# Shaping a minibinder against a GP-PDE domain-containing protein

The target, a GP-PDE domain-containing protein from Actinomycetota (possibly one domain of it): MIVGRPDGRPLVVAHRGASVDRRENTVEAFEEAETQGADWVELDVRLSADGVLVVHHDAHFDDGRLVRETPADEVPDYVPNLAEAFEACGGMGVNVEVKNLPGDPDHDVSDQVCAAVAGLVAPTGRPTSY

The starting binder, 88 residues long: LSVLKYLSPRDLERLRENIEYAKELLRARGRSVENAKVRAFRDENGNVVVDIIVPRPDGEEEAVASIEFNPFMEPLWIIVYDRRRRVR

The two are predicted to dock like this:
Amino acid sequence: MIVGRPDGRPLVVAHRGASVDRRENTVEAFEEAETQGADWVELDVRLSADGVLVVHHDAHFDDGRLVRETPADEVPDYVPNLAEAFEACGGMGVNVEVKNLPGDPDHDVSDQVCAAVAGLVAPTGRPTSY
Amino acid sequence: LSVLKYLSPRDLERLRENIEYAKELLRARGRSVENAKVRAFRDENGNVVVDIIVPRPDGEEEAVASIEFNPFMEPLWIIVYDRRRRVR
């Protein structure tokens, strides 16, 4: 159950970070969201070829490569992994949206992304939803 | 059907207060909301969702924030949408 702020106001969520002047789903966008006073960020995750959770909305990078077919150490420099994104989010809550739609070219019917997210989140103790 | 028809006066005040709060957040982030429209509906879980919508230059509508209330009209979230790229 998600609850509002102690003063009775809703939580402020920065969708994919604060990306007006910077790329969405990046460390810079998450750091700016905290500076602007957001309570939570929403971000999108997918699995790399070697099973690392990376933060990216679309199934392909801008260069056309499929995220699921790209090893984590070969992703574009601006693409964080989820652990790096959590660090960038500071004290904010994180809503992790798992991108595994049936129509996606990287769709995984076993839904390994959800299991990987649960394994990463559990030891952190961070307020997280997914 | 209008979700506003069945809200109590207290719930209507909560709605109005949170719409104004969302507009304040948007203005503080450099967004103009003078021409914003408000659309409210119940989702399939019974939550009340309020979209703050501005017209785009191409004539399409764009949600710049969404306010979510649980079925008891307690405010949960204001989701602020940032757009950086025009292509998507």

The site centres on a target strand running from Leu11 to His15. Target loops flank it, with Arg9 and Pro10 at one end and Ser19 and Val20 beyond the other, and a nearby target helix presents Gln36. The starting binder pairs its fourth strand with the target strand through backbone hydrogen bonds and lays its first helix alongside.

Every structure and binding outcome here comes from computation, not experiment. Each trial makes two mutations in the baseline, the best binder so far, and they carry forward only if the prediction improves.

## The strand pair and its flanking helix

Does the binder bind more tightly with p.Glu62Asp and p.Tyr81Leu, given that its Glu62 has no steady target contact and its Tyr81 rests against target His15? No, predicted binding is essentially unchanged, and the baseline stays. Leucine still meets target His15, so this contact seems not to need an aromatic ring. Binder Asp62 stays out of the interface.

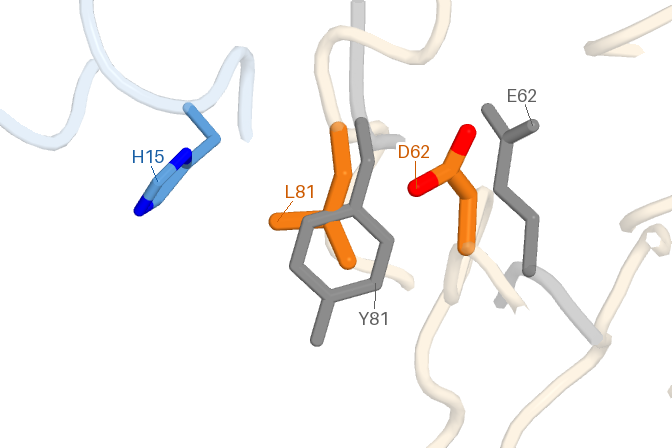
Binder p.Tyr81Leu and p.Glu62Asp with target His15, showing old side chains in gray, new ones in orange and target residues in blue. Here and below, any dashes link polar atoms that lie close in one sampled model; the text goes by what most predictions agree on, which may be fewer bonds.

Binder Arg29 hydrogen-bonds to both the backbone and side chain of target Gln36. Does a variant with p.Arg29Tyr, plus p.Tyr81Thr beside target His15, hold on more tightly? Seemingly not; its predicted grip loosens sharply. No reliable pose emerges. Losing arginine's long, flexible hydrogen-bond donor may matter, but either mutation could be responsible.

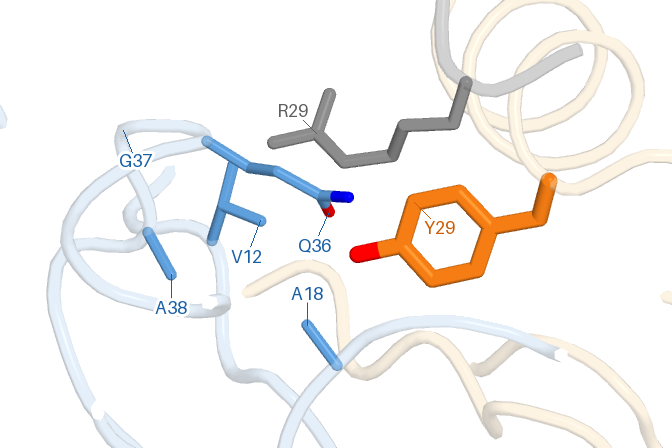
Binder p.Arg29Tyr with target Val12, Ala18, Gln36 and Ala38.

Binder Tyr21 lies against target Arg9 and Pro10. Is it true that p.Tyr21Glu, with p.Tyr81Met beside target His15, would impair recognition? True, predicted recognition suffers greatly. The binder cannot be placed with confidence. Plausibly, a charged glutamate is a poor substitute for an aromatic face against proline, though the pair leaves the cause open.

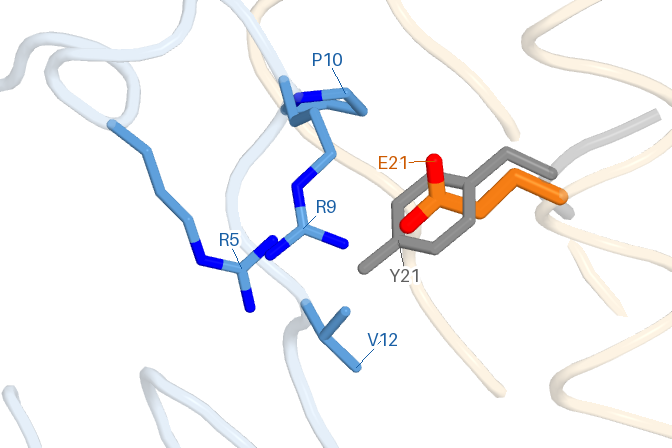
Binder p.Tyr21Glu with target Arg5, Arg9, Pro10 and Val12.

Binder Leu76 shares a backbone hydrogen bond with target Leu11, and binder Ile79 touches target Val13. What happens to binding with p.Leu76Phe and p.Ile79Asp? It is predicted to go down. Phenylalanine keeps the backbone bond and reaches target Val3, while aspartate meets target His15 instead of Val13. Trading a hydrophobic contact for a charge may be the cost, and binder Arg29 also loses its bond to the backbone of target Gln36.

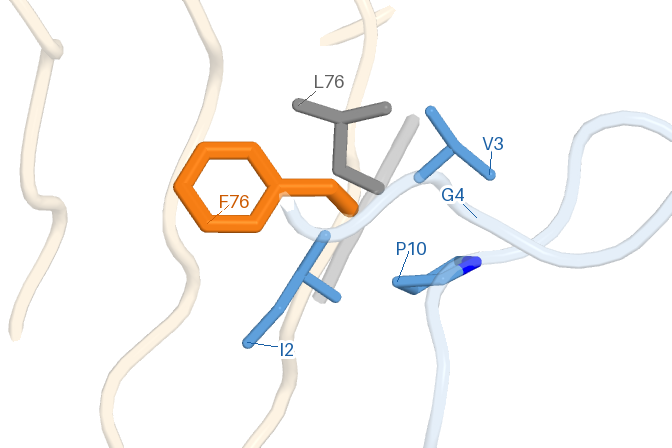
Binder p.Leu76Phe with target Ile2, Val3, Gly4 and Pro10.

Binder Leu25 covers target Val12, while binder Ile78 touches target Pro10 and pairs with Leu11 and Val13. Do p.Leu25Asn and p.Ile78Val tighten binding? No; modelled binding is weaker. Valine preserves the strand contacts, but asparagine only grazes target Val12, which suggests that this spot prefers a nonpolar partner.

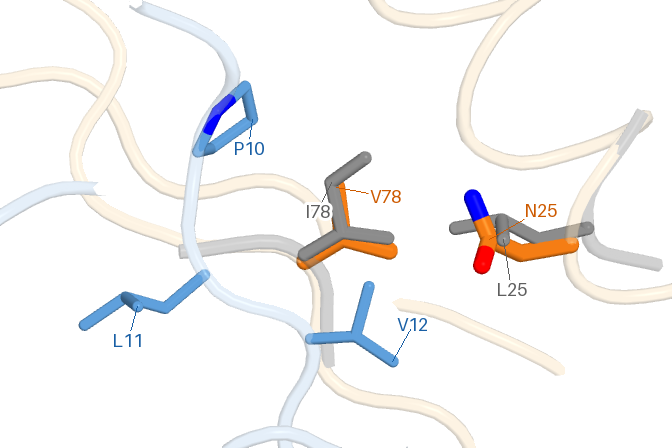
Binder p.Ile78Val and p.Leu25Asn with target Pro10, Leu11 and Val12.

The next trial combines p.Tyr21Ile, over target Arg9 and Pro10, with p.Asp82Arg, where aspartate sits against target Ser19 and Val20. Does this variant hold on more firmly? Seemingly not; its computed grip is far looser. Without a trustworthy pose, both the missing ring and the long, positive arginine remain possible causes.

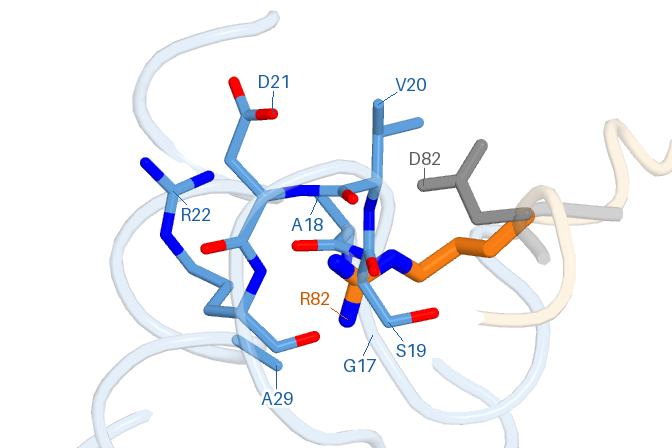
Binder p.Asp82Arg, laid onto the baseline's pose, with target Ala18, Ser19, Val20 and Asp21.

## The binder's loops and fourth strand

Binder Pro57 sits in a loop without steady target contact, and binder Val80 pairs with the backbone of target Val13 and His15. Would p.Pro57Glu with p.Val80Ile impair recognition? No; predicted recognition improves, and this variant becomes the baseline. Isoleucine makes the same backbone bonds, glutamate finds no partner, and binder Tyr21 loses touch with target Arg9. The contacts do not explain the gain.

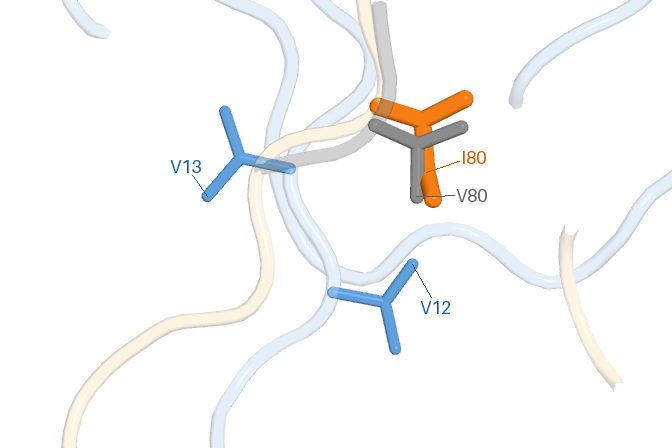
Binder p.Val80Ile with target Val12 and Val13.

What happens with p.Met73Arg, at a loop position with no steady contact, and p.Ile80Val, which restores valine opposite target Val13 and His15? Predicted binding goes up. The new baseline differs from the start only by p.Pro57Glu and p.Met73Arg.

The pose shifts, and the strand pairing slides by one residue: binder Trp77, Ile79 and Tyr81 take over the backbone bonds from positions 76, 78 and 80. Because side chains alternate faces along a strand, their neighbours change too. Binder Val80 now leans on target His15, and on the helix, binder Asn18 reaches target Pro10. Binder Arg73 has no lasting target contact, so the cause of the shift is unclear.

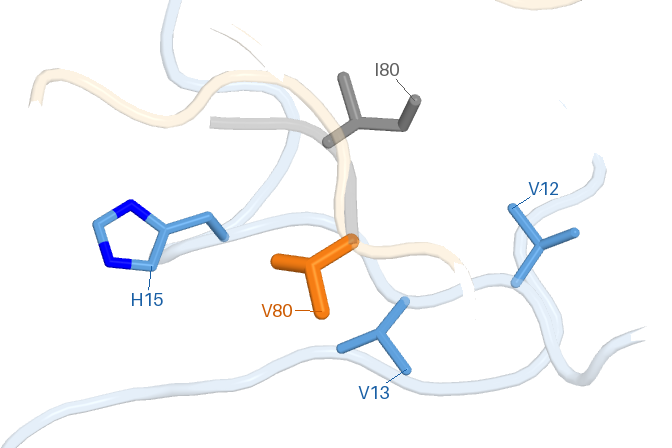
Binder p.Ile80Val with target Val12, Val13 and His15.

Binder Arg84 only brushes target His15, Ser19 and Val20. Is binding tighter with p.Arg84Lys and, beside target His15, p.Val80Ala? No, it is computed to be about the same, and neither mutation is kept. Lysine forms a salt bridge with target Glu24, while alanine scarcely reaches target Val13. A gain and a loss may cancel, or both may be minor.

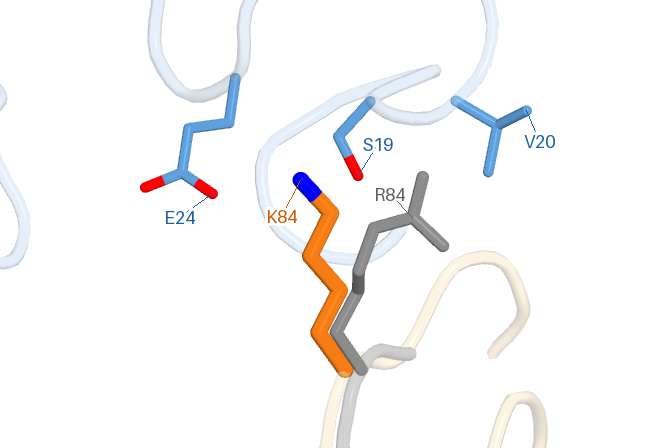
Binder p.Arg84Lys with target Ser19, Val20 and Glu24.

Binder Tyr81 now nestles among target Val12, Val13, Ala14 and Ala38 and hydrogen-bonds to Gln36. Does p.Tyr81Lys, with p.Arg84Glu at the lightly touching loop position, give a firmer hold? Seemingly not; the modelled grip loosens greatly. The pose shifts, lysine touches only target His15 without the backbone pairing, and glutamate skims target Glu24. A charge probably suits the largely nonpolar hollow poorly, and the two glutamates may repel.

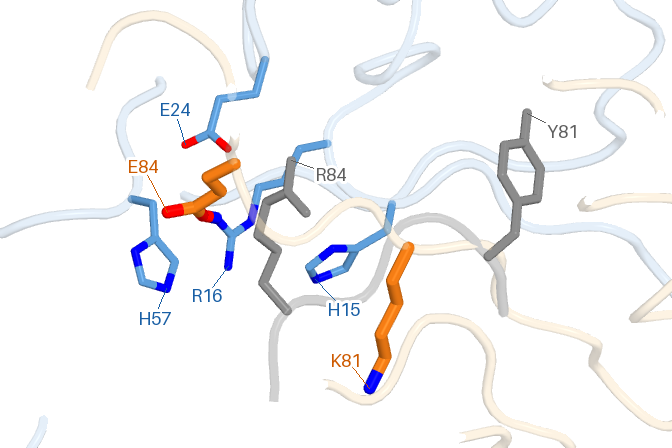
Binder p.Tyr81Lys and p.Arg84Glu with target His15, Arg16 and Glu24, the old binder laid onto the new pose.

## The first helix and its neighbours

Binder Tyr21 and Ile79 both press on target Pro10, and the isoleucine also pairs with target Leu11 and Val13. Is it true that p.Tyr21Arg with p.Ile79Val would impair recognition? True, and the predicted loss is large. No dependable pose is found. Removing a ring and shortening an isoleucine together may leave the proline poorly covered.

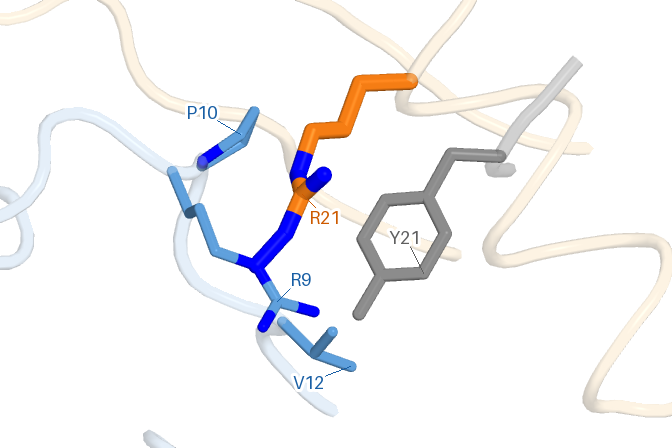
Binder p.Tyr21Arg with target Arg9, Pro10 and Val12.

Binder Asn18 touches target Pro10, and binder Arg83 touches target His15. What becomes of binding with p.Asn18Glu and p.Arg83Asp? It is expected to fall steeply. Glutamate still meets the proline, but aspartate loses contact, the pose moves, and binder Trp77 gives up its backbone bond to target Leu11. The added negative charge may disfavor the baseline's alignment, though neither mutation is tested alone.

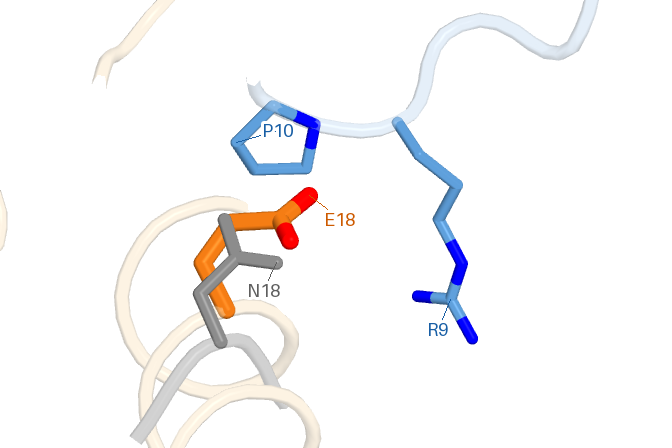
Binder p.Asn18Glu with target Arg9 and Pro10.

Binder Arg31, in a loop, rests on target Val20 and forms a salt bridge with target Asp21. Does p.Arg31Met, with p.Leu25Pro over target Val12, make binding tighter? No; predicted binding is weaker. Neither new residue keeps a steady contact. Methionine cannot form the salt bridge and proline tends to disrupt helices, so both may contribute.

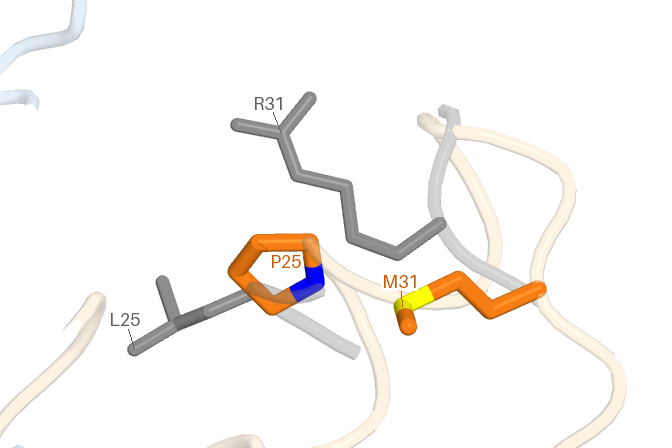
Binder p.Arg31Met and p.Leu25Pro, with the old binder laid onto the new pose.

Binder Asp82 hydrogen-bonds with target His15, Ser19 and Val20, despite the like charge of nearby target Asp21. Does the binder hold on more tightly with p.Asp82His and, against target Pro10, p.Tyr21Phe? Seemingly not; its predicted grip is much looser. Phenylalanine keeps target Pro10 and adds Val12. Histidine loses the bond to target His15 but gains one to Gln36, and binder Tyr81 leaves target Ala38. These mixed changes do not readily explain so large a drop.

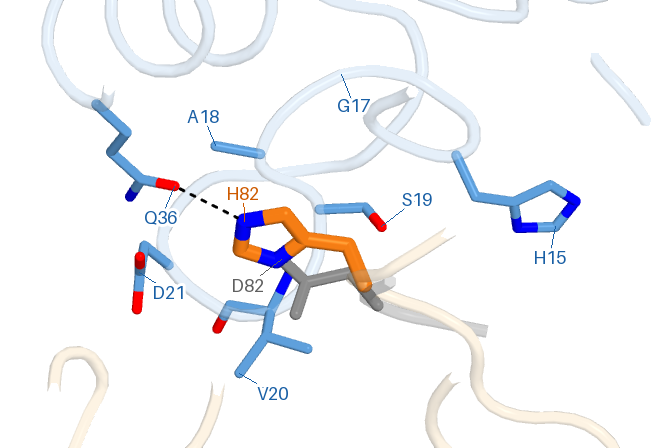
Binder p.Asp82His with target His15, Ser19, Val20 and Gln36.

Would recognition be impaired by p.Arg29Asn, at the contact with target Gln36, and p.Ile79Leu, opposite target Pro10, Leu11 and Val13? Yes, computed recognition is severely impaired. Both new residues preserve the old contacts, and leucine adds target Val12. However, binder Tyr81 loses its packing against target Val13 and Ala14 and its backbone bond with His15, so altered side-chain shapes may unsettle the strand farther along.

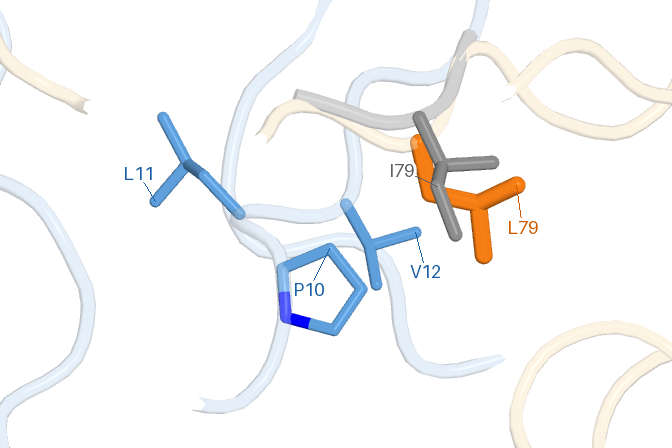
Binder p.Ile79Leu with target Pro10, Leu11 and Val12.

## The fourth strand and its two ends

Binder Trp77 lies on target Pro10 and pairs with Leu11, while binder Ile78 only grazes target Pro10, Leu11 and Val13. What happens with p.Trp77Tyr and p.Ile78Thr? Binding is predicted to stay put, and the baseline is unchanged. Tyrosine reproduces tryptophan's contacts and threonine remains marginal, suggesting room for a smaller ring and a more polar neighbour.

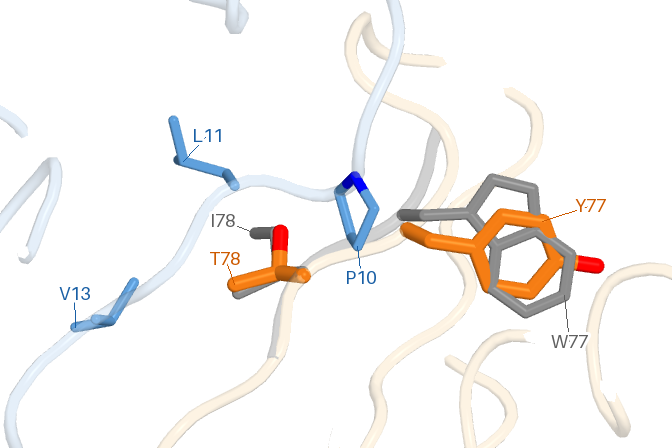
Binder p.Trp77Tyr and p.Ile78Thr with target Pro10, Leu11 and Val13.

Is binding tighter with p.Tyr81Leu, in the hollow by target Val12 and Ala38, and p.Asp82Glu, against target His15, Ser19 and Val20? No, modelled binding is essentially unchanged, so neither carries forward. Leucine retains the strand pairing and contact with target Val12. Glutamate still touches target Val20 and bonds through its backbone to target His15. Keeping a hydrophobic residue and an acid here may be enough, even with some contacts gone.

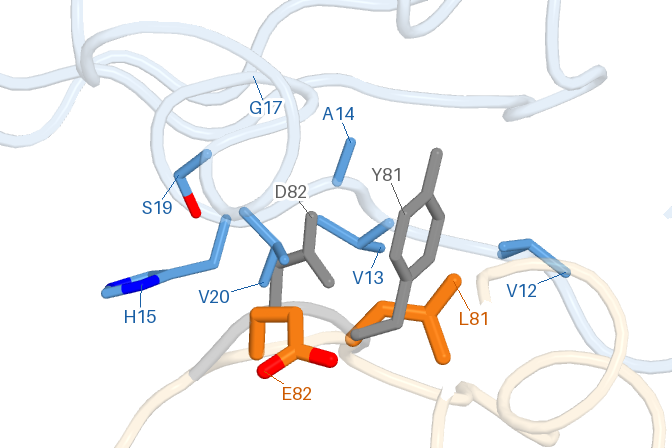
Binder p.Tyr81Leu and p.Asp82Glu with target Val12, Val13, His15 and Val20.

Does the hold tighten with p.Leu25Val, over target Val12, and p.Asp82Lys, at the hydrogen bonds to target His15, Ser19 and Val20? Seemingly not; the predicted grip slackens drastically. The binder has no convincing placement. Lysine might be expected to attract target Asp21, but it could disrupt the loop's hydrogen bonds, while the shorter valine may fail to reach its partner.

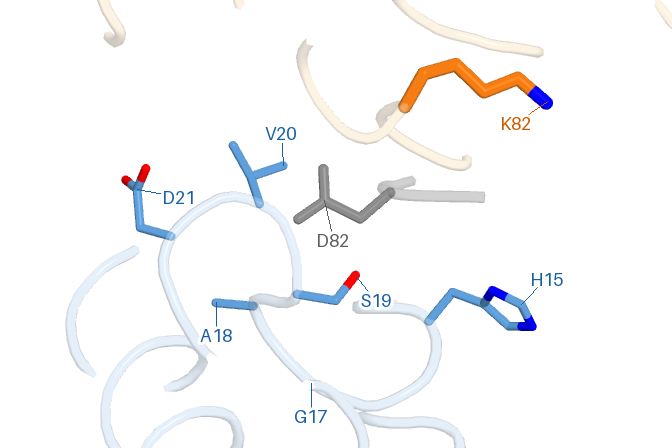
Binder p.Asp82Lys with target His15, Ser19, Val20 and Asp21.

Binder Glu74, in a loop, has no steady target contact, and binder Ile78 lightly brushes target Pro10, Leu11 and Val13. Is it true that p.Glu74Ser with p.Ile78Thr would impair recognition? Not true; predicted recognition improves, and both mutations enter the baseline. Neither new residue adds a contact, but binder Leu76 now meets target Ile2 and Leu11, and binder Val80 meets target Val13. Since threonine brings no gain when paired with p.Trp77Tyr, serine may be helping the strand settle, though no trial isolates it.

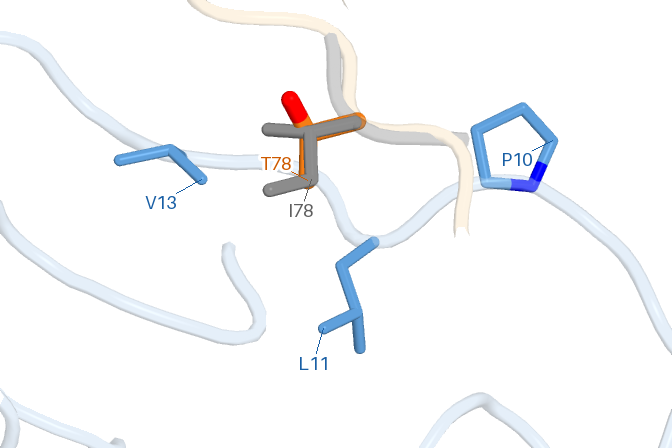
Binder p.Ile78Thr with target Pro10, Leu11 and Val13.

## The whole interface

This baseline is the best design overall: LSVLKYLSPRDLERLRENIEYAKELLRARGRSVENAKVRAFRDENGNVVVDIIVPREDGEEEAVASIEFNPFRSPLWTIVYDRRRRVR

It carries p.Pro57Glu, p.Met73Arg, p.Glu74Ser and p.Ile78Thr, and is predicted to bind far better than the start, with a confidently modelled interface. None of these residues makes substantial target contact, so the gain appears to come indirectly, through how the unchanged residues sit.

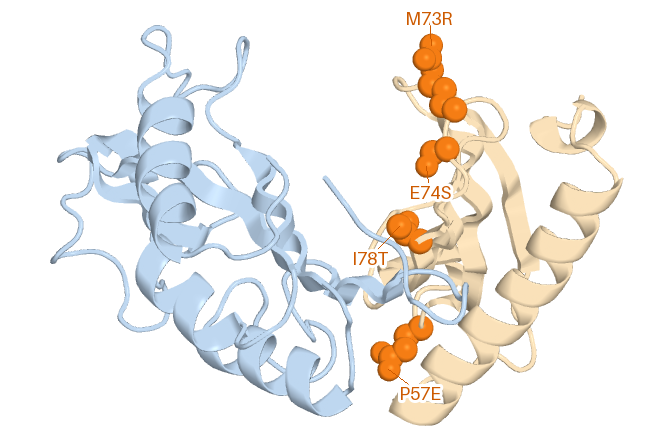
The final complex, with the target pale blue, the binder pale orange and side chains that differ from the start as orange spheres.

Because mutations come in pairs, each positional preference is an inference. The predictions favor a binder strand whose positions 77, 79 and 81 pair with the backbone of target Leu11, Val13 and His15. Binder position 77 accepts tryptophan or tyrosine, 79 fares best as isoleucine, and 81 accepts tyrosine or leucine. Between them, 78 tolerates threonine and 80 takes alanine or valine, or isoleucine in the starting alignment.

On the binder's helix, the predictions favor Tyr21 against target Pro10, Leu25 over target Val12 and Arg29 bonding to target Gln36. In its loops, they favor Arg31 opposite target Asp21 and an acidic residue at 82, beside target His15 and Val20.

The predictions argue against charges at binder positions 21, 79 and 81, against arginine, lysine or histidine at 82, and against acids at 18 and 83 together. Even conservative swaps deserve caution at binder positions 21, 25 and 79, where every variant tried is predicted to bind more weakly.